# Tuning a minibinder against a monooxygenase reductase component

The target is the reductase component of 3-hydroxy-9,10-secoandrosta-1,3,5(10)-triene-9,17-dione monooxygenase from Actinomycetota.

Target sequence: MKVVEPQRFREVMSHFATGVTVVTASTADGPVGMTANAVCSLSLDPLLALVCFDNGSRTLRVVREERRFGINVLASGQQDLARLFASKTPEAEKFAGVQHTVHEGIPVIEGTIAWVGCELEQLIPGGDHTIGIGAVIAAEKATERDPLVWYRGEYR

Starting binder sequence: NNFMTIDEAIVEQYKILRDNEPVEGITKAAEIIEEFDDPDDQYELLRMLISLTQIVFNMRAARAENQ

Folding the sequences together gives this model.
């Protein structure tokens, strides 16, 4: 009886496309944000989401202290926004041309297809990243656009 | 870890996620990442862990809908 070889399983899974998000948080000095595609649903009961942060991320430092963050799901055509929030551009410059609102202390980027607001539950080490588990306190569908997709190193 | 390949680690992460409650599962599966020294291997395991977590979540959600 044959079992699936681990290498074949990994190869198959490498074709799993992801959405693209910008994870946002507020400081007293204004909003911060980072592009993330290592985002998933973790649990329906309790209602939990999961985000991976680079350990050097300013957004992680803010989330650790403020304990609230938003997950803004990008729409098709928002790849320049994804590139901006993945860049080393200073935070004030990142948000200068980005329209957003604030919902219960969470920055929400306009024009995205959906957003989820979270209160941080737990931070778990994961190599040179930190896994953040958020309790979902808000979720809204914002537009009727198709999602921005990350597949095999490209925005689609 | 001396004999565990990346592929074997991914399978083990899946089993842990499948067999445990969500928070305990992610916590235990993430510990496997720390058994590797190469940062590229650690990152690959992290990316796969997130994909696997979503897959296990979807499987559980589908089963709940059918009951």
């Amino acid at each position: 009886m044959k079992v699936v070889e681990p290498q074949r399983f990994r190869e198959v899974m490498s074709h799993f496309a992801t959405g693209v998000t910008v994870v946002t948080a507020s400081t007293a000095d204004g909003p911060v944000g980072m592009t993330a595609n290592a985002v998933c649903s973790l649990s329906l009961d309790p209602l939990l989401a999961l985000v991976c942060f680079d350990n050097g991320s300013r957004t992680l430092r803010v989330v650790r202290e403020e304990r609230r963050f938003g997950i803004n799901v990008l729409a098709s055509g928002q790849q320049d926004l994804a590139r901006l929030f993945a860049s080393k551009t200073p935070e004030a410059e990142k948000f200068a041309g980005v329209q957003h609102t604030v919902h219960e202390g969470i920055p929400v980027i306009e024009g995205t297809i959906a957003w989820v607001g979270c209160e941080l539950e737990q931070l778990i080490p994961g190599g040179d990243h930190t896994i953040g588990i958020g309790a979902v306190i808000a979720a809204e569908k914002a537009t009727e656009r198709d999602p921005l997709v990350w597949y095999r190193g490209e925005y689609r | 870890n001396n004999f565990m390949t990346i592929d074997e680690a991914i399978v083990e992460q899946y089993k842990i996620l499948r067999d445990n409650e969500p928070v305990e599962g992610i916590t235990k599966a993430a510990e496997i990442i720390e058994e590797f020294d190469d940062p590229d291997d650690q990152y690959e395991l992290l990316r796969m862990l997130i994909s696997l977590t979503q897959i296990v979540f979807n499987m559980r959600a589908a089963r709940a809908e059918n009951q």

Every structure and every effect on binding described here comes from computational prediction, not from measurement.

## Contacts with the target's helix and strands

The first step combines D7W/I33S. In the binder's first helix, Asp7 lies against target Pro6, Gln7 and Arg10 and forms a salt bridge with the arginine, while Ile33 in the second helix rests on target Gly126. What happens when one grows and the other shrinks?

The pair is strongly disfavored by the calculation, and the starting sequence remains the working design. No reliable binding arrangement emerges. Losing a charge pair and losing a nonpolar contact are both plausible causes, and this step cannot separate them.

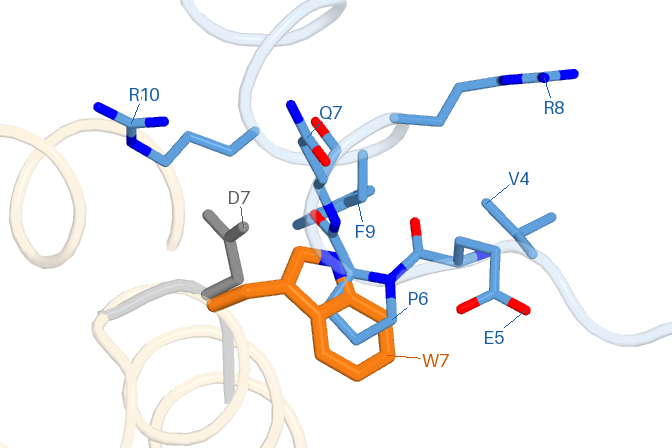
D7W overlaid on the earlier pose near target Pro6, Gln7 and Arg10, with the old side chain gray, the new one orange and target residues blue. Dashes in these pictures mark polar contacts in a single prediction; the text counts only contacts that most of the models share.

Binder Thr27, in the second helix, only grazes target Gln122 and Ile124, and Arg47, in the third, hydrogen bonds to target Asn37. How does T27V/R47L, which makes both nonpolar, compare?

The predicted effect is positive, and both replacements enter the working design. Val27 now packs against Ile124, while Leu47 has no lasting contact with the target. Binder Val23 also gains target Ile133, and binder Ile26 gains both Ile124 and Ile133. Exchanging threonine's hydroxyl for a methyl may help the second helix settle on these greasy strand residues, although removing the arginine could contribute too.

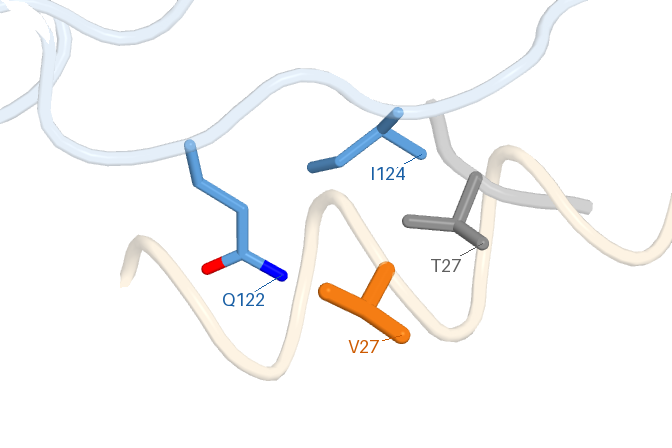
T27V beside target Gln122 and Ile124.

## The strand from Cys40 to Ser43 and the surface beside it

In the binder's third helix, Thr53 touches target Cys40 and Leu42, and Phe57 stretches across target Ser41, Leu42, Ser43 and Leu44. What does T53Y/F57L do, adding a ring at one position and removing one at the other?

It is predicted to be severely deleterious and is dropped. The binder can no longer be placed with confidence. Tyrosine may be too large for the space threonine occupies against the strand, but the leucine's share is unknown.

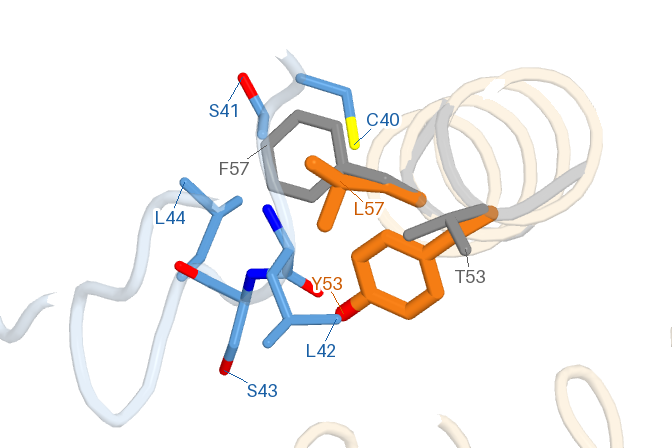
T53Y/F57L overlaid on the earlier pose along target Cys40 to Leu44.

With F57Q, the same phenylalanine changes alone, from a ring covering target Ser41 to Leu44 into a flexible amide. How much does the ring matter?

This replacement is predicted to be neutral, and the working design keeps Phe57. Gln57 reaches only target Leu42, and binder Gln54 loses its hydrogen bond to the backbone of target Ser41. The contacts do not explain why these losses cost so little. The ring is evidently dispensable, which casts more suspicion on Tyr53 in the previous step.

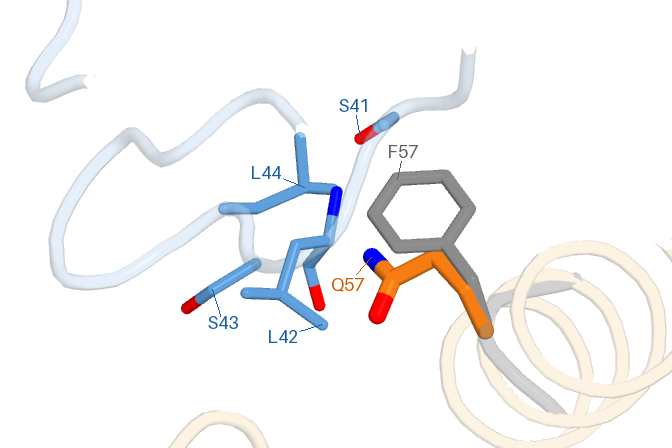
F57Q beside target Ser41, Leu42, Ser43 and Leu44, with the old binder overlaid on the new pose.

Binder Ile26 sits in a cluster formed by target Leu42, Leu50, Ile124, Ile131 and Ile133. I26K/F57M puts lysine there and swaps Phe57, on the Ser41 to Leu44 stretch, for methionine. How does the interface respond?

The predicted effect is sharply negative, so neither replacement stays, and the complex has no dependable geometry. Since position 57 accepts glutamine, lysine is the likelier cause. Burying a charge among leucines and isoleucines strips away its water without offering it a partner.

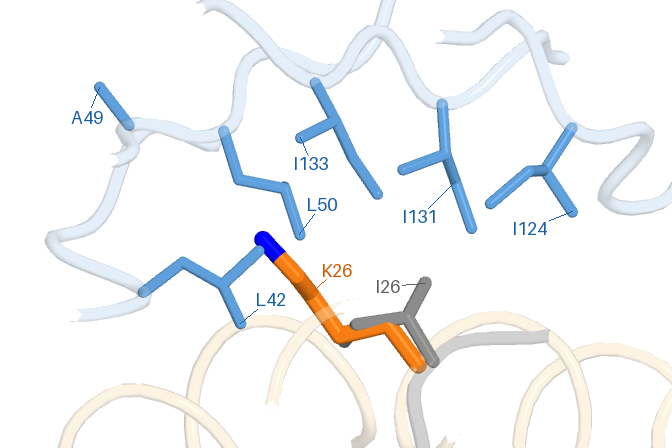
I26K overlaid on the earlier pose among target Leu42, Leu50, Ile124, Ile131 and Ile133.

In the third helix, binder Ile50 contacts target Ala38, Cys40, Leu50 and Cys52. What follows from I50T, which leaves a shorter, partly polar side chain?

The calculation favors it, and Thr50 joins the working design. Threonine keeps Ala38 and Cys40 and adds Val39, giving up target Leu50 and Cys52. Elsewhere, binder Tyr14 meets target Phe9, binder Ser51 meets target Phe16, and binder Leu52 meets target Met13. Isoleucine may have been a little too bulky, with the smaller branched residue letting the helix seat more comfortably.

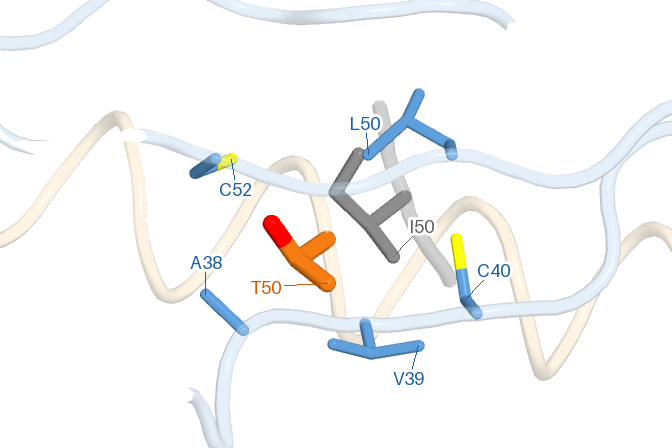
I50T with target Ala38, Val39, Cys40, Leu50 and Cys52.

Binder Ala30, in the second helix, makes only faint contact with target Ile124, Pro125 and Ile131. A30W/F57Y enlarges it and adds a hydroxyl to the ring lying over target Ser41 to Leu44. What does the extra size bring?

This step is predicted to be highly deleterious and is set aside. The prediction finds no convincing fit. Tryptophan is by far the more drastic replacement and may wedge the helix away from the strands, though tyrosine is not tested alone. Light contact need not mean spare room.

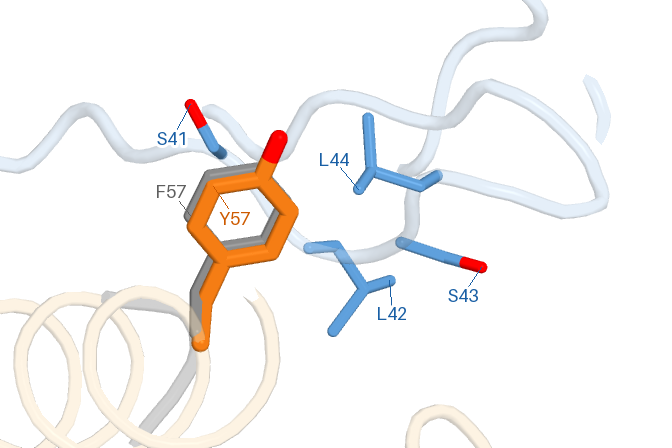
F57Y beside target Ser41, Leu42, Ser43 and Leu44.

## Around Arg10 and the Ile124 patch

D7G/Y43H removes the binder aspartate that touches target Pro6 and Gln7 and pairs with Arg10. It also puts a smaller ring in place of binder Tyr43, which leans on target His129. How do these two reductions fare?

They are disfavored, and the working design is unchanged. Gly7 and His43 merely brush their former partners, the salt bridge from position 7 is gone, and binder Gln54 loses contact with target Phe16. Thinner packing at either site could be responsible, and glycine also tends to destabilize a helix.

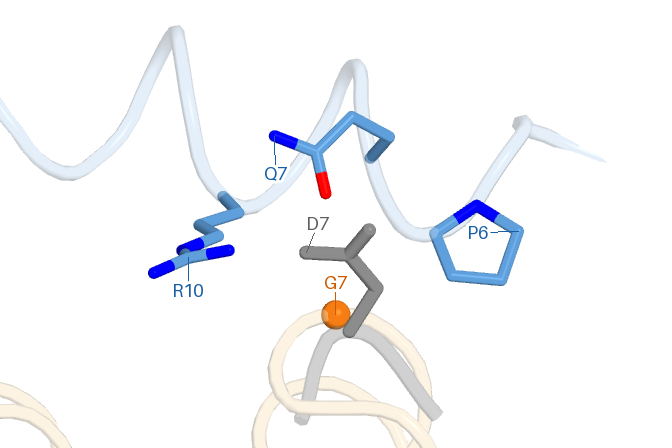
D7G near target Pro6, Gln7 and Arg10.

Binder Val27 rests on target Ile124. Does the longer side chain of V27M make a difference?

The predicted effect is negligible, and valine stays. Methionine packs on the same isoleucine and finds no further partner. This position probably lies at the edge of the patch, where nonpolar side chains of different lengths serve equally well.

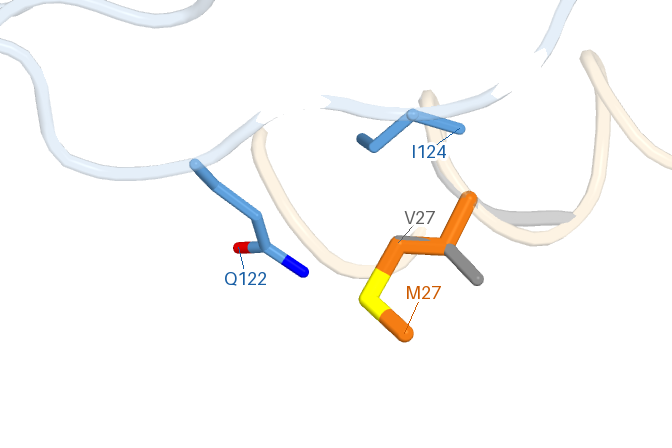
V27M beside target Gln122 and Ile124.

I26F/M48F introduces two rings, one for binder Ile26 in the cluster around target Leu42 and Ile131, the other for binder Met48, which lies on target Met13. How do aromatics suit these nonpolar sites?

The calculation disfavors them heavily, and both are discarded. Phe26 keeps all of isoleucine's partners, and Phe48 reaches target Arg10 and Ser14 as well as Met13. However, binder Val23 loses target Ile133, Val27 loses target Ile124, and Thr50 loses target Val39. One or both rings may prop the helices away from the surface, gaining or holding contacts at their neighbors' expense.

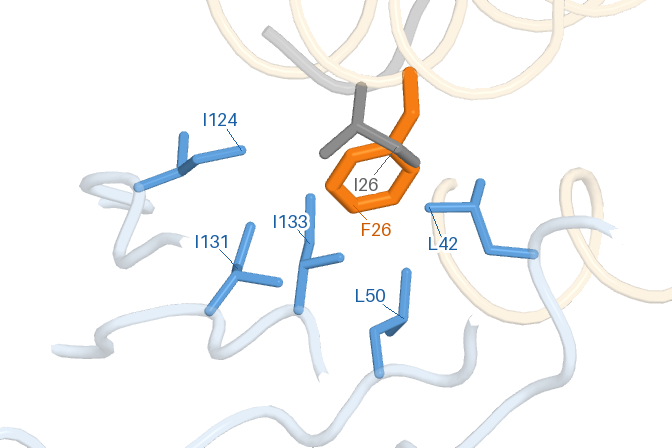
I26F among target Leu42, Leu50, Ile124, Ile131 and Ile133.

Binder Glu44 forms its own salt bridge to target Arg10, and binder Ile55 packs against target Met13 and Phe16. What comes of E44D/I55R, which shortens the acid and puts a charge in place of the isoleucine?

The combination is predicted to be neutral and is not carried forward. Asp44 keeps the salt bridge and packs on target Phe9 and Arg10, while Arg55 makes no stable contact. Binder Asp7 loses its bridge to Arg10 and its contacts with Pro6 and Gln7. One well-placed acid may be enough for the arginine, although gains and losses could simply be cancelling.

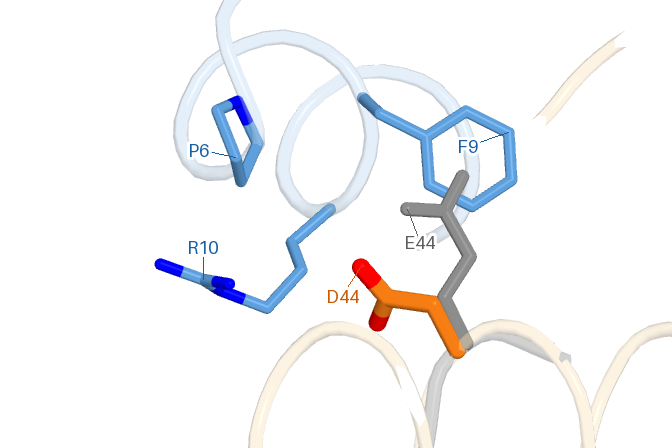
E44D near target Pro6, Phe9 and Arg10, with the old binder overlaid on the new pose.

E44P/A61S trades that same Arg10-bound glutamate for proline, and adds a hydroxyl to binder Ala61, which just skims target Leu44. Which way does the prediction move?

Its effect is negative, so Glu44 and Ala61 remain. Pro44 touches target Phe9 but cannot form a salt bridge, and Ser61 is as marginal as alanine was. Binder Asp7, Tyr14 and Leu52 lose contact with target Gln7, Phe9 and Met13, respectively. Proline is the more plausible culprit, since it removes the charge and can distort the third helix.

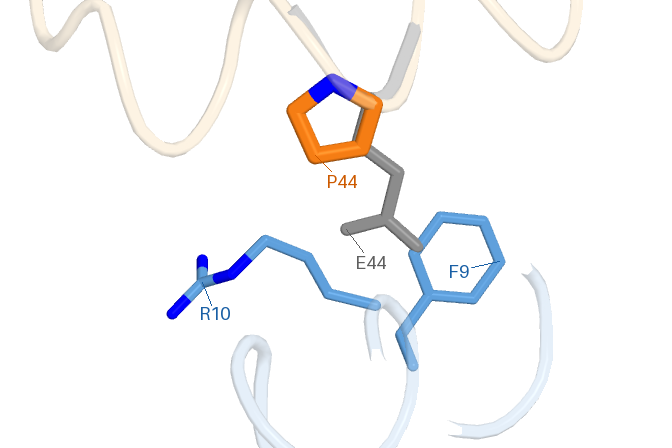
E44P near target Phe9 and Arg10, with the old binder overlaid on the new pose.

## The strand faces and their adjoining loops

Binder Gln42 touches target Gly127 in a loop, and binder Thr50 sits against target Ala38, Val39 and Cys40. What happens when Q42R/T50K gives both long, positive side chains?

A large negative effect is predicted, and the pair is dropped. The variant has no trustworthy docked position. A site that prefers threonine to isoleucine probably has little room for lysine, and none of those partners offers a countercharge. Arg42 may add to the problem.

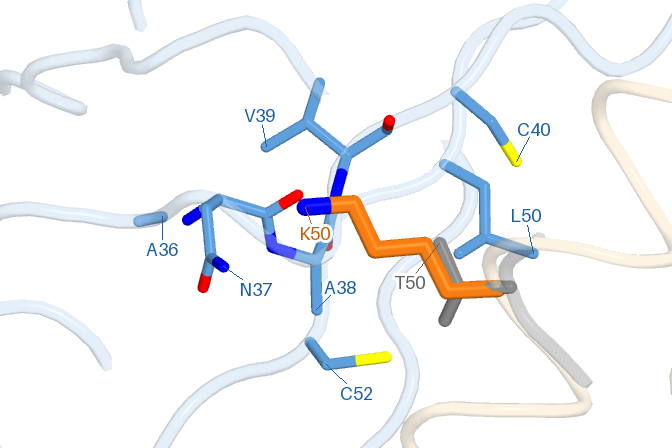
T50K overlaid on the earlier pose near target Ala38, Val39 and Cys40.

Binder Pro22, in the second helix, packs against target Leu42 and Ser43. How does the single replacement P22S turn out?

It is predicted to be strongly deleterious, and proline is retained. Ser22 touches only Leu42. Binder Val23 and Ile26 both lose target Ile133, and binder Thr53 loses target Leu42. Proline's rigid, nonpolar ring likely does two jobs, covering the strand and holding this part of the helix where its neighbors can reach the hydrophobic patch.

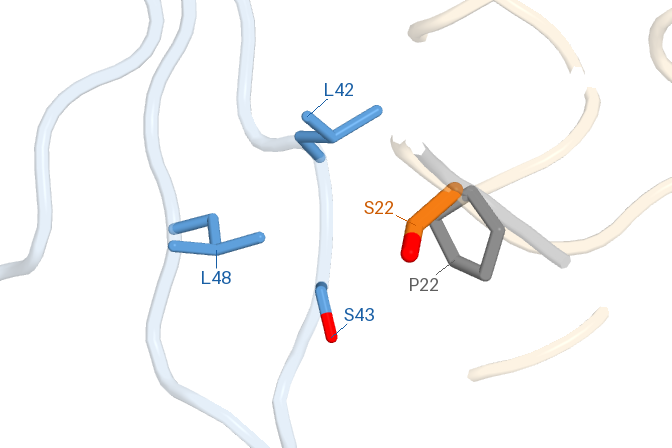
P22S with target Leu42, Ser43 and Leu48.

T50V/S51E alters adjacent binder residues: Thr50, against target Ala38, Val39 and Cys40, and Ser51, against target Phe16. What results from taking polarity away at one and adding charge at the other?

The step is predicted to be beneficial, and both replacements pass into the working design. Val50 keeps threonine's partners, while Glu51 only grazes target Met13. Binder Tyr14, Leu52 and Gln54 lose their contacts with target Phe9, Met13 and Phe16, respectively, so added contacts do not explain the gain. Valine may offer threonine's shape without burying a hydroxyl, or glutamate may stabilize the helix better than serine.

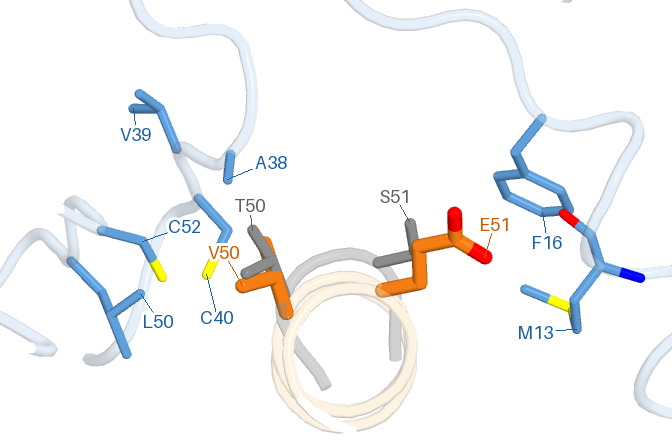
T50V/S51E with target Met13, Phe16, Ala38, Val39 and Cys40.

I26V/Y43L trims one carbon from binder Ile26, in the cluster around target Leu42 and Ile131, and replaces binder Tyr43, on target His129, with leucine. How do these smaller nonpolar residues compare?

Both are left behind, because the calculation strongly disfavors the pair and no longer settles on a credible complex. Valine could leave a gap in the cluster, and leucine lacks a flat ring to lay against the histidine. Either could account for the result.

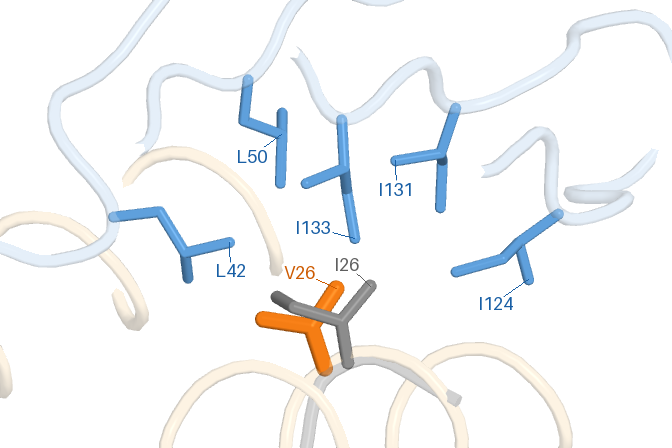
I26V overlaid on the earlier pose among target Leu42, Leu50, Ile124, Ile131 and Ile133.

## What this target wants from a binder

The best design carries T27V/R47L/I50V/S51E. It is predicted to be far better than the start, with a confidently modelled interface.

Final binder sequence: NNFMTIDEAIVEQYKILRDNEPVEGIVKAAEIIEEFDDPDDQYELLLMLVELTQIVFNMRAARAENQ

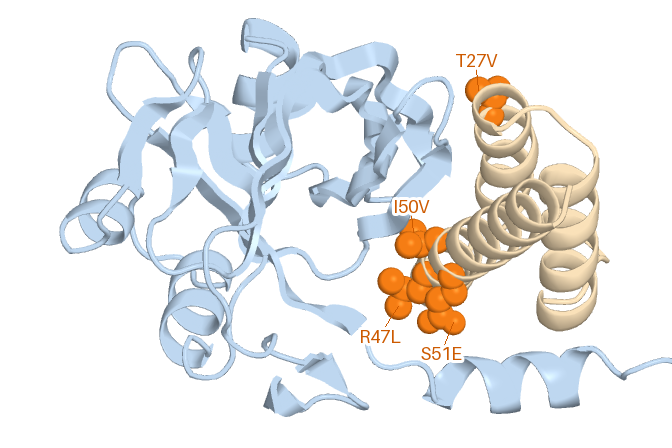
The final complex, with the target pale blue, the binder pale orange and side chains that differ from the start as orange spheres.

The predictions favor close-fitting nonpolar residues against the target's strands. Binder Pro22 covers target Leu42 and Ser43, while Val23, Ile26 and Val27 (or methionine at 27) cover the patch containing target Ile124 and Ile133. Binder position 50 does best with a small branched side chain, valine or threonine, against target Ala38 to Cys40.

Around that core, they favor keeping an acid near target Arg10, supplied by binder Asp7 and Glu44, and Tyr43 against target His129. Binder position 57 tolerates glutamine, and the hydrogen bond from Arg47 to target Asn37 appears unnecessary.

They disfavor serine at binder position 22. They also disfavor designs with lysine at 26 or 50, valine at 26, large rings at 26, 30, 48 or 53, or glycine at 7 or proline at 44, though each of these came with a second replacement and is only a suspect. Overall, the calculation seems to reward side chains that fit their site more than side chains that touch more of the target.